Researcher: The target, a FecR N-terminal domain-containing protein, presents helices where aromatic and aliphatic side chains lie beside charged ones. How can an antibody Fv cover the greasy surface while satisfying its polar neighbours?

Target: MHVTHQSEADALAIKAYELFMATHLEPDKEQARARLVAWVQESPLHWRAFLALDQYLAEVKQMLESERRKSARRE

Starting Fv: VH: QVQLVQSGAEVKKPGSSVKVSCKASGYTLTRSIISWVRQAPGQGLEWIGGILISFELQNYNAKFQGRVTITVDKSTTTAYMELSSLRSEDTAVYFCARQGPREYRIGLDVWGQGTTVTVSS VL: DIQMTQSPSSLSASVGDRVTITCKASQSSITTSAWYQQKPGKAPKFLIYAAGNRASGVPDRFSGSGSGTDFTLTISSLQPEDFATYFCQQGNYPLITFGQGTKLEIK

Co-folded model of the target and the binder:
Amino acid sequence: MHVTHQSEADALAIKAYELFMATHLEPDKEQARARLVAWVQESPLHWRAFLALDQYLAEVKQMLESERRKSARRE
Amino acid sequence: QVQLVQSGAEVKKPGSSVKVSCKASGYTLTRSIISWVRQAPGQGLEWIGGILISFELQNYNAKFQGRVTITVDKSTTTAYMELSSLRSEDTAVYFCARQGPREYRIGLDVWGQGTTVTVSS
Amino acid sequence: DIQMTQSPSSLSASVGDRVTITCKASQSSITTSAWYQQKPGKAPKFLIYAAGNRASGVPDRFSGSGSGTDFTLTISSLQPEDFATYFCQQGNYPLITFGQGTKLEIK
Repeated sequence: MHVTHQSEADALAIKAYELFMATHLEPDKEQARARLVAWVQESPLHWRAFLALDQYLAEVKQMLESERRKSARRE
Repeated sequence: QVQLVQSGAEVKKPGSSVKVSCKASGYTLTRSIISWVRQAPGQGLEWIGGILISFELQNYNAKFQGRVTITVDKSTTTAYMELSSLRSEDTAVYFCARQGPREYRIGLDVWGQGTTVTVSS
Repeated sequence: DIQMTQSPSSLSASVGDRVTITCKASQSSITTSAWYQQKPGKAPKFLIYAAGNRASGVPDRFSGSGSGTDFTLTISSLQPEDFATYFCQQGNYPLITFGQGTKLEIK
């Protein structure tokens, strides 16, 4: 059902984001990474959720670098 | 322009291991997914696994789980696939192929030239 | 675990013919499907992505369509250089599954 699949996809996206942020926020970076890696490898659905996050972050980074280059040229 | 150049042909005995390299040129390797695909003589394409370069995260076809290791050396822009406990059935051409970051949801757009691995007594 | 079935496994056709190759997945995958052309001794060539989009440099006689579990590749007017084996692929990375291939022979 559409609603059930969307709710599961949202939960996985949130989990992927939480595990990703832990690798930057927690003092023990190696342990945080191990949790992320273990979760990603548990199922293809977890893999796809993390890949979607990784692609989103790459697109945001490209957008921010493009805006920085435009600002530098104006100055 | 992205190019993938693979290491040369290998002849191996059963029970040994092989490690195939795939050197990338271009700016996008660190944001790419590199997959490994093999083709036995006269057969179709079989996905072995791949690696998300940004986080060095592997995913493997269950058929190969336990025998394959995919790695990357970011400093040389080279991916590697190592297959252990070789059998004659592993005789095939091994390809590496790329899916770029803004193209994660499309197919494998750049392919290496292939590496022939022959496993024989 | 998605299985992909291509039809036909092989076919012979004449220059100028319209050729259709089909690919059926055992279950619906996410949004991406692709087609590849492979000539003997060469790596596969990226042909069609996301069901109906031609890769760069692919002639417009090649078209793709389909969704869900059923996909087609059509060559509207077969040329001698189209002799090859064609593979469908379904799934977004990391769930990549290839069809078994369709060998296209030119009469």

Modeller: Every structure and outcome here is a prediction, with no measurement behind it. Numbering is sequential along each chain, and residues without a heavy-chain or light-chain label are the target's.

Researcher: Are heavy-chain L52Y, Q58I and R102Y expected to strengthen binding? In CDR-H2, the leucine rests against Phe50, Leu51 and Asp54, and the glutamine has a backbone hydrogen bond with Gln41. The CDR-H3 arginine grazes Gln55.

Modeller: No, they are predicted to weaken it. No reliable pose emerges, so crowding by the larger heavy-chain Tyr52 is only a guess.

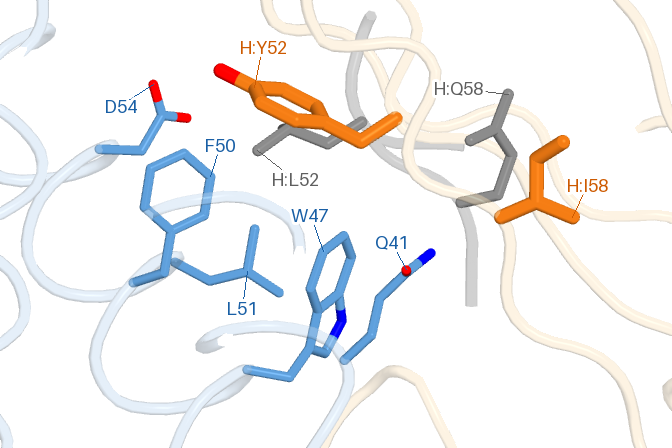
Heavy-chain L52Y and Q58I near Gln41, Phe50 and Leu51, with old side chains gray, new ones orange and target residues blue. The close-ups each come from a single predicted structure, whose polar contacts are dashed; a bond that most other predictions lack is treated as absent in the text.

Researcher: Comment on whether heavy-chain Y104M with light-chain I30R and Y93M favours predicted binding. The heavy-chain tyrosine hydrogen-bonds to Asp54 and touches Gln55; the light-chain residues meet Arg48 and Trp47, respectively.

Modeller: Predicted binding is about unchanged, so the parent stays. Heavy-chain Met104 meets Leu51, heavy-chain Arg31 pairs with Asp54, and light-chain Met93 and Asn92 engage Arg48. Losing the tyrosine's bond and placing light-chain Arg30 beside the likewise positive Arg48 may cancel those gains.

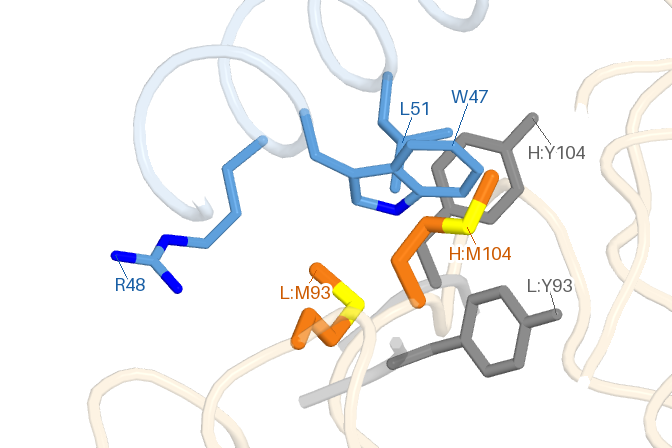
Light-chain Y93M and heavy-chain Y104M near Trp47, Arg48 and Leu51, with the old binder overlaid on the new pose.

Researcher: Would heavy-chain S54T, E56R and Y104K make modelled binding worse or better? The serine and tyrosine both hydrogen-bond to Asp54, and the glutamate brushes Arg33.

Modeller: Far worse, by prediction. Disturbed bonds to Asp54 or repulsion from Arg33 could contribute, but there is no dependable pose to check.

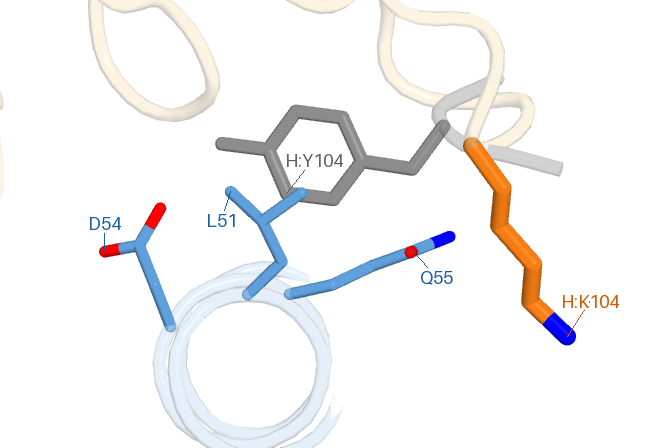
Heavy-chain Y104K near Leu51, Asp54 and Gln55.

Researcher: Do heavy-chain F55Y, L57I and I106E weaken or strengthen computed association? The phenylalanine lies against Phe20, Leu36 and Phe50, and the leucine against Val37, Val40, Trp47 and Phe50. The isoleucine has no steady contact.

Modeller: They greatly strengthen predicted association, and this becomes the parent. Heavy-chain Tyr55 keeps both aromatic neighbours and hydrogen-bonds to Asp54, which heavy-chain Ser54 releases. Heavy-chain Ile57 retains Val37, Trp47 and Phe50, while heavy-chain Glu106 finds no steady partner. Heavy-chain Arg31 gains a salt bridge to Asp54 and a hydrogen bond to Gln55. A ring tipped with a hydroxyl plausibly suits a greasy patch edged by carboxylate, though no replacement can take sole credit.

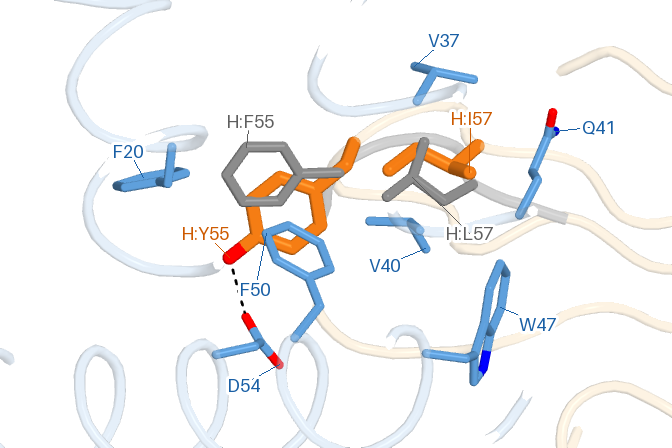
Heavy-chain F55Y and L57I among Phe20, Val37, Trp47, Phe50 and Asp54.

Researcher: Are heavy-chain R31K and E103L with light-chain N92I expected to strengthen binding? That CDR-H1 arginine holds Asp54, Gln55 and Ala58, the glutamate has no steady partner, and the asparagine hydrogen-bonds to Arg48.

Modeller: No, predicted binding is far weaker, with no trustworthy pose. Lysine may not reproduce arginine's spread of hydrogen bonds, and isoleucine's side chain makes none.

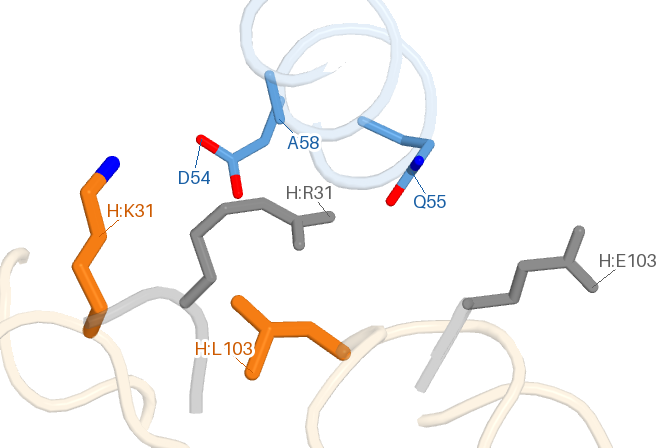
Heavy-chain R31K and E103L with Asp54, Gln55 and Ala58.

Researcher: Do heavy-chain Q58I and R102Y with light-chain N92F favour modelled binding? The glutamine bonds to Gln41 and the asparagine to Arg48; the arginine now lacks steady contact.

Modeller: They are predicted to disfavour it. The backbone bond to Gln41 survives, heavy-chain Tyr102 skims the target, and light-chain Phe92 leans on Arg48 without a hydrogen bond. Heavy-chain Arg31 loses its Gln55 bond, which may contribute.

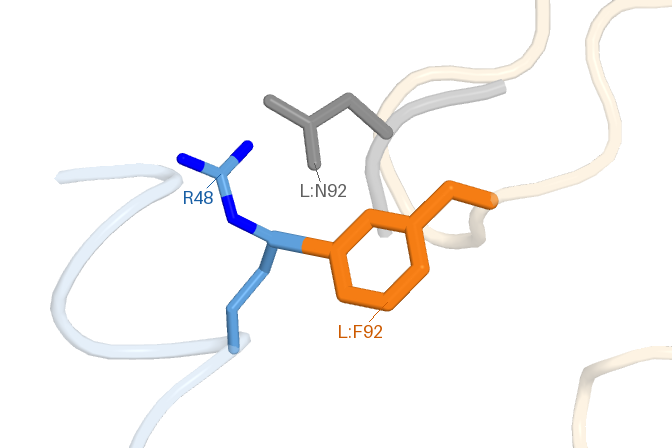
Light-chain N92F beside Arg48, with the old binder overlaid on the new pose.

Researcher: Would heavy-chain L52D and Y104N with light-chain Y93H make predicted binding worse or better? The leucine covers Trp47, Phe50 and Leu51, the heavy-chain tyrosine now has no steady contact, and the light-chain tyrosine touches Trp47 and Leu51.

Modeller: Far worse, as modelled. The pose shifts, heavy-chain Asp52 sits near Asp54, heavy-chain Tyr55 loses its bond there, and light-chain His93 only grazes Pro44 and Arg48. A carboxylate on a greasy surface, beside another carboxylate, is probably costly.

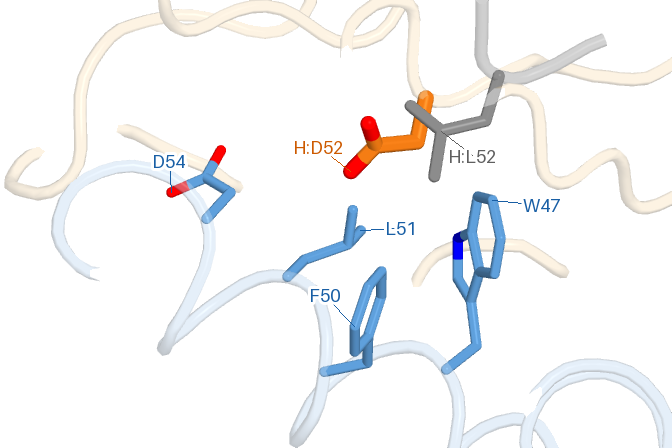
Heavy-chain L52D near Trp47, Phe50, Leu51 and Asp54.

Researcher: Do heavy-chain Y55V, Q58Y and Y104R weaken or strengthen predicted association? The first position contacts Phe20, Phe50 and Asp54, the second Gln41, and the third nothing steadily.

Modeller: They sharply weaken computed association. Heavy-chain Val55 keeps the aromatic contacts but loses Asp54, heavy-chain Tyr58 meets Val37, and heavy-chain Arg104 stays unengaged. Heavy-chain Ile57 loses Val37 and Trp47, suggesting that CDR-H2 fits less well.

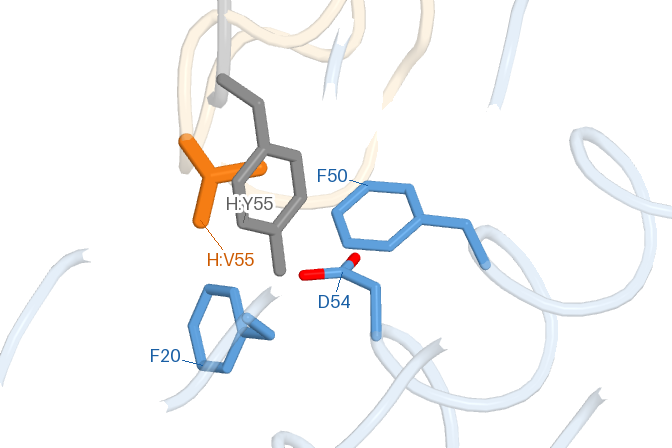
Heavy-chain Y55V near Phe20, Phe50 and Asp54.

Researcher: Is heavy-chain R102Y with light-chain N92F and Y93S expected to strengthen binding? The arginine is unengaged; in CDR-L3, the asparagine bonds to Arg48 and the tyrosine rests on Trp47 and Leu51.

Modeller: Yes, predicted binding improves, and this becomes the parent. Light-chain Ser93 hydrogen-bonds to Trp47, while the new rings merely brush Gln55 and Arg48. Both rings also appear in the unfavourable trial with heavy-chain Q58I, so the difference lies in adding serine, keeping glutamine, or both.

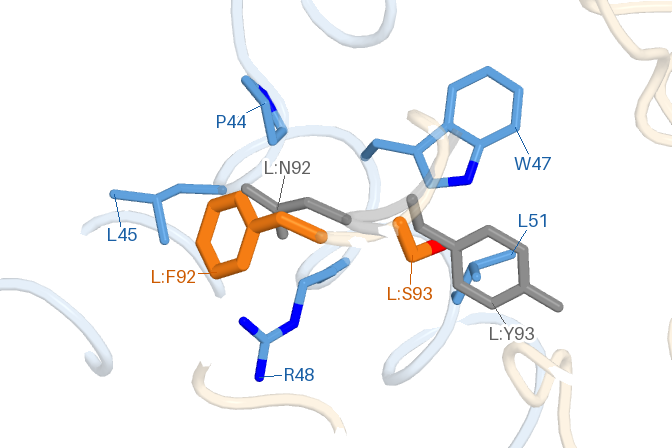
Light-chain Y93S and N92F near Trp47, Arg48 and Leu51.

Researcher: Comment on whether heavy-chain L52Y, E56N and L108M favour computed binding. The first leucine covers Trp47, Phe50 and Leu51, the glutamate has a backbone bond with Arg33, and the other leucine lacks steady contact.

Modeller: They strongly disfavour predicted binding, and no convincing pose forms. Both trials containing heavy-chain L52Y lack one, hinting that the ring is too bulky there.

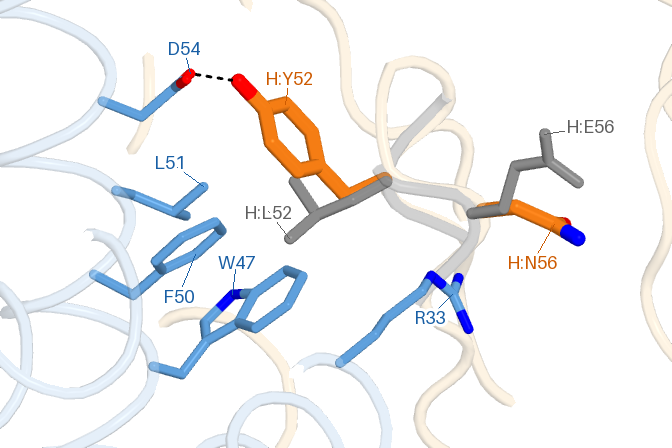
Heavy-chain L52Y and E56N near Arg33, Trp47, Phe50 and Leu51.

Researcher: Would heavy-chain Y55F and Y104D with light-chain I30S make computed binding worse or better? The first tyrosine bonds to Asp54, the second now touches Leu51, and the isoleucine lies against Arg48.

Modeller: Worse, by prediction. Heavy-chain Phe55 keeps its packing but has no hydroxyl for Asp54, the other new residues lose steady contact, and heavy-chain Arg31 loses its Gln55 bond. Any of these losses could matter.

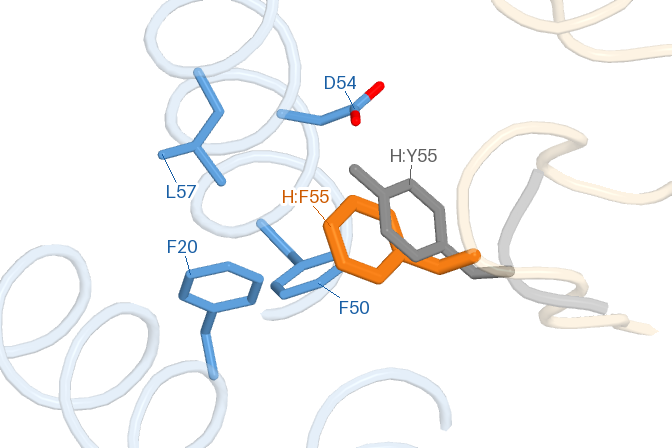
Heavy-chain Y55F near Phe20, Phe50 and Asp54.

Researcher: Do heavy-chain I33L and I57Y with light-chain S93A weaken or strengthen predicted association? The first isoleucine touches Leu51, the second Val37, Gln41 and Phe50, and the serine bonds to Trp47.

Modeller: They greatly weaken modelled association, leaving no reliable pose. Tyrosine may overfill its space, and alanine lacks serine's hydroxyl.

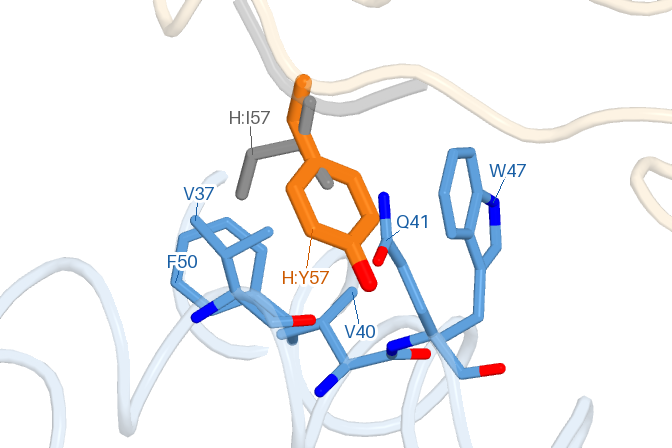
Heavy-chain I57Y near Val37, Gln41 and Phe50, with the variant overlaid on the parent's pose.

Researcher: Are heavy-chain R31Y and I57V with light-chain F92V predicted to strengthen binding? The arginine holds Asp54, Gln55 and Ala58, the isoleucine meets Val37, Gln41 and Phe50, and the phenylalanine grazes Arg48.

Modeller: No, much weaker binding is expected. Heavy-chain Tyr31 keeps only Ala58, heavy-chain Val57 trades Gln41 and Phe50 for Val40 and Trp47, and light-chain Val92 is unengaged. Asp54 regains heavy-chain Ser54, which probably cannot replace its lost salt bridge and its bond to heavy-chain Tyr55.

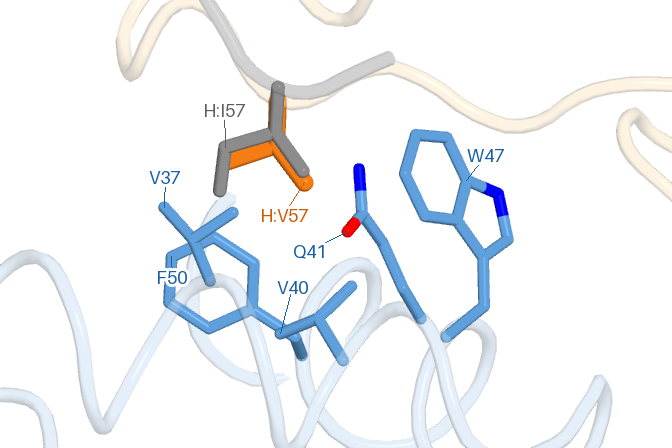
Heavy-chain I57V among Val37, Val40, Trp47 and Phe50.

Researcher: Do heavy-chain R31K and Y102F with light-chain P94T favour modelled binding? The arginine has those same partners, the tyrosine brushes Gln55, and the proline rests on Pro44 and Trp47.

Modeller: They are predicted to disfavour it strongly. Heavy-chain Lys31 keeps only the salt bridge, heavy-chain Phe102 lacks steady contact, and light-chain Thr94 loses Pro44. Charge alone may not substitute for arginine's reach, although neither R31K trial isolates it.

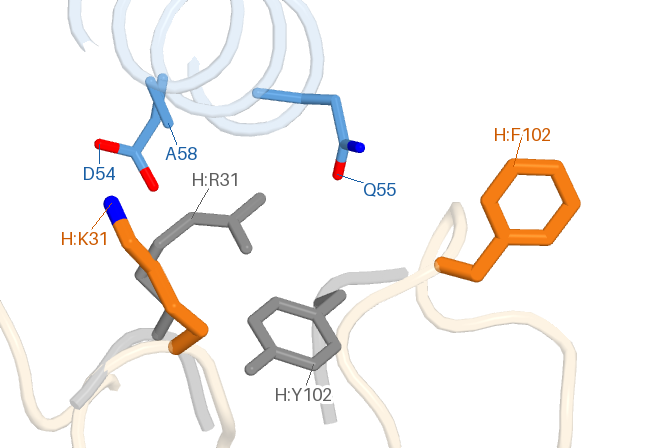
Heavy-chain R31K and Y102F with Asp54, Gln55 and Ala58.

Researcher: Would heavy-chain Y55F and I57V with light-chain I30L make predicted binding worse or better? The tyrosine spans Phe20, Phe50 and Asp54, the heavy-chain isoleucine meets Val37, Gln41 and Phe50, and the light-chain one touches Arg48.

Modeller: Far worse, as computed. Heavy-chain Phe55 loses Asp54 and heavy-chain Val57 again loses Gln41 and Phe50. Light-chain Leu30 adds a backbone bond with Arg48, apparently too little to compensate.

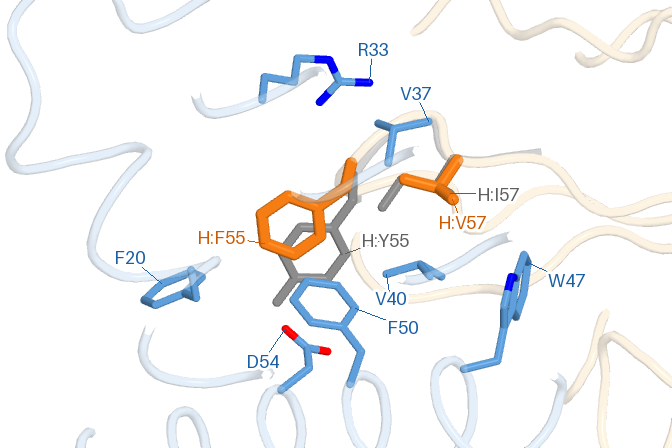
Heavy-chain Y55F and I57V near Phe20, Val37, Phe50 and Asp54.

Researcher: Which design is best overall?

Modeller: The one carrying heavy-chain F55Y, L57I, R102Y and I106E with light-chain N92F and Y93S. Its predicted binding is far better than the start's, with moderate confidence in the interface.

Sequence: VH: QVQLVQSGAEVKKPGSSVKVSCKASGYTLTRSIISWVRQAPGQGLEWIGGILISYEIQNYNAKFQGRVTITVDKSTTTAYMELSSLRSEDTAVYFCARQGPYEYREGLDVWGQGTTVTVSS VL: DIQMTQSPSSLSASVGDRVTITCKASQSSITTSAWYQQKPGKAPKFLIYAAGNRASGVPDRFSGSGSGTDFTLTISSLQPEDFATYFCQQGFSPLITFGQGTKLEIK

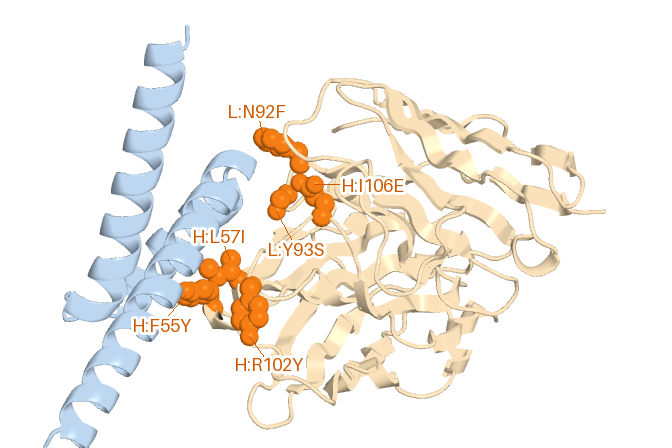
The whole final complex, target pale blue and binder pale orange, with side chains that differ from the start as orange spheres.

Researcher: What does this target want from a binder?

Modeller: The predictions favour a snug hydrophobic CDR-H2, with heavy-chain Leu52 and Ile57 covering the surface around Phe50, and heavy-chain Tyr55 joining aromatic packing to a hydrogen bond with Asp54. Heavy-chain Arg31 serves both Asp54 and Gln55, while compact light-chain Ser93 and Pro94 meet Trp47. Because replacements come in groups, these preferences are inferences. They argue against charge or large rings at heavy-chain 52, resizing heavy-chain Ile57, removing the hydroxyl of heavy-chain Tyr55, and exchanging heavy-chain Arg31, even for lysine.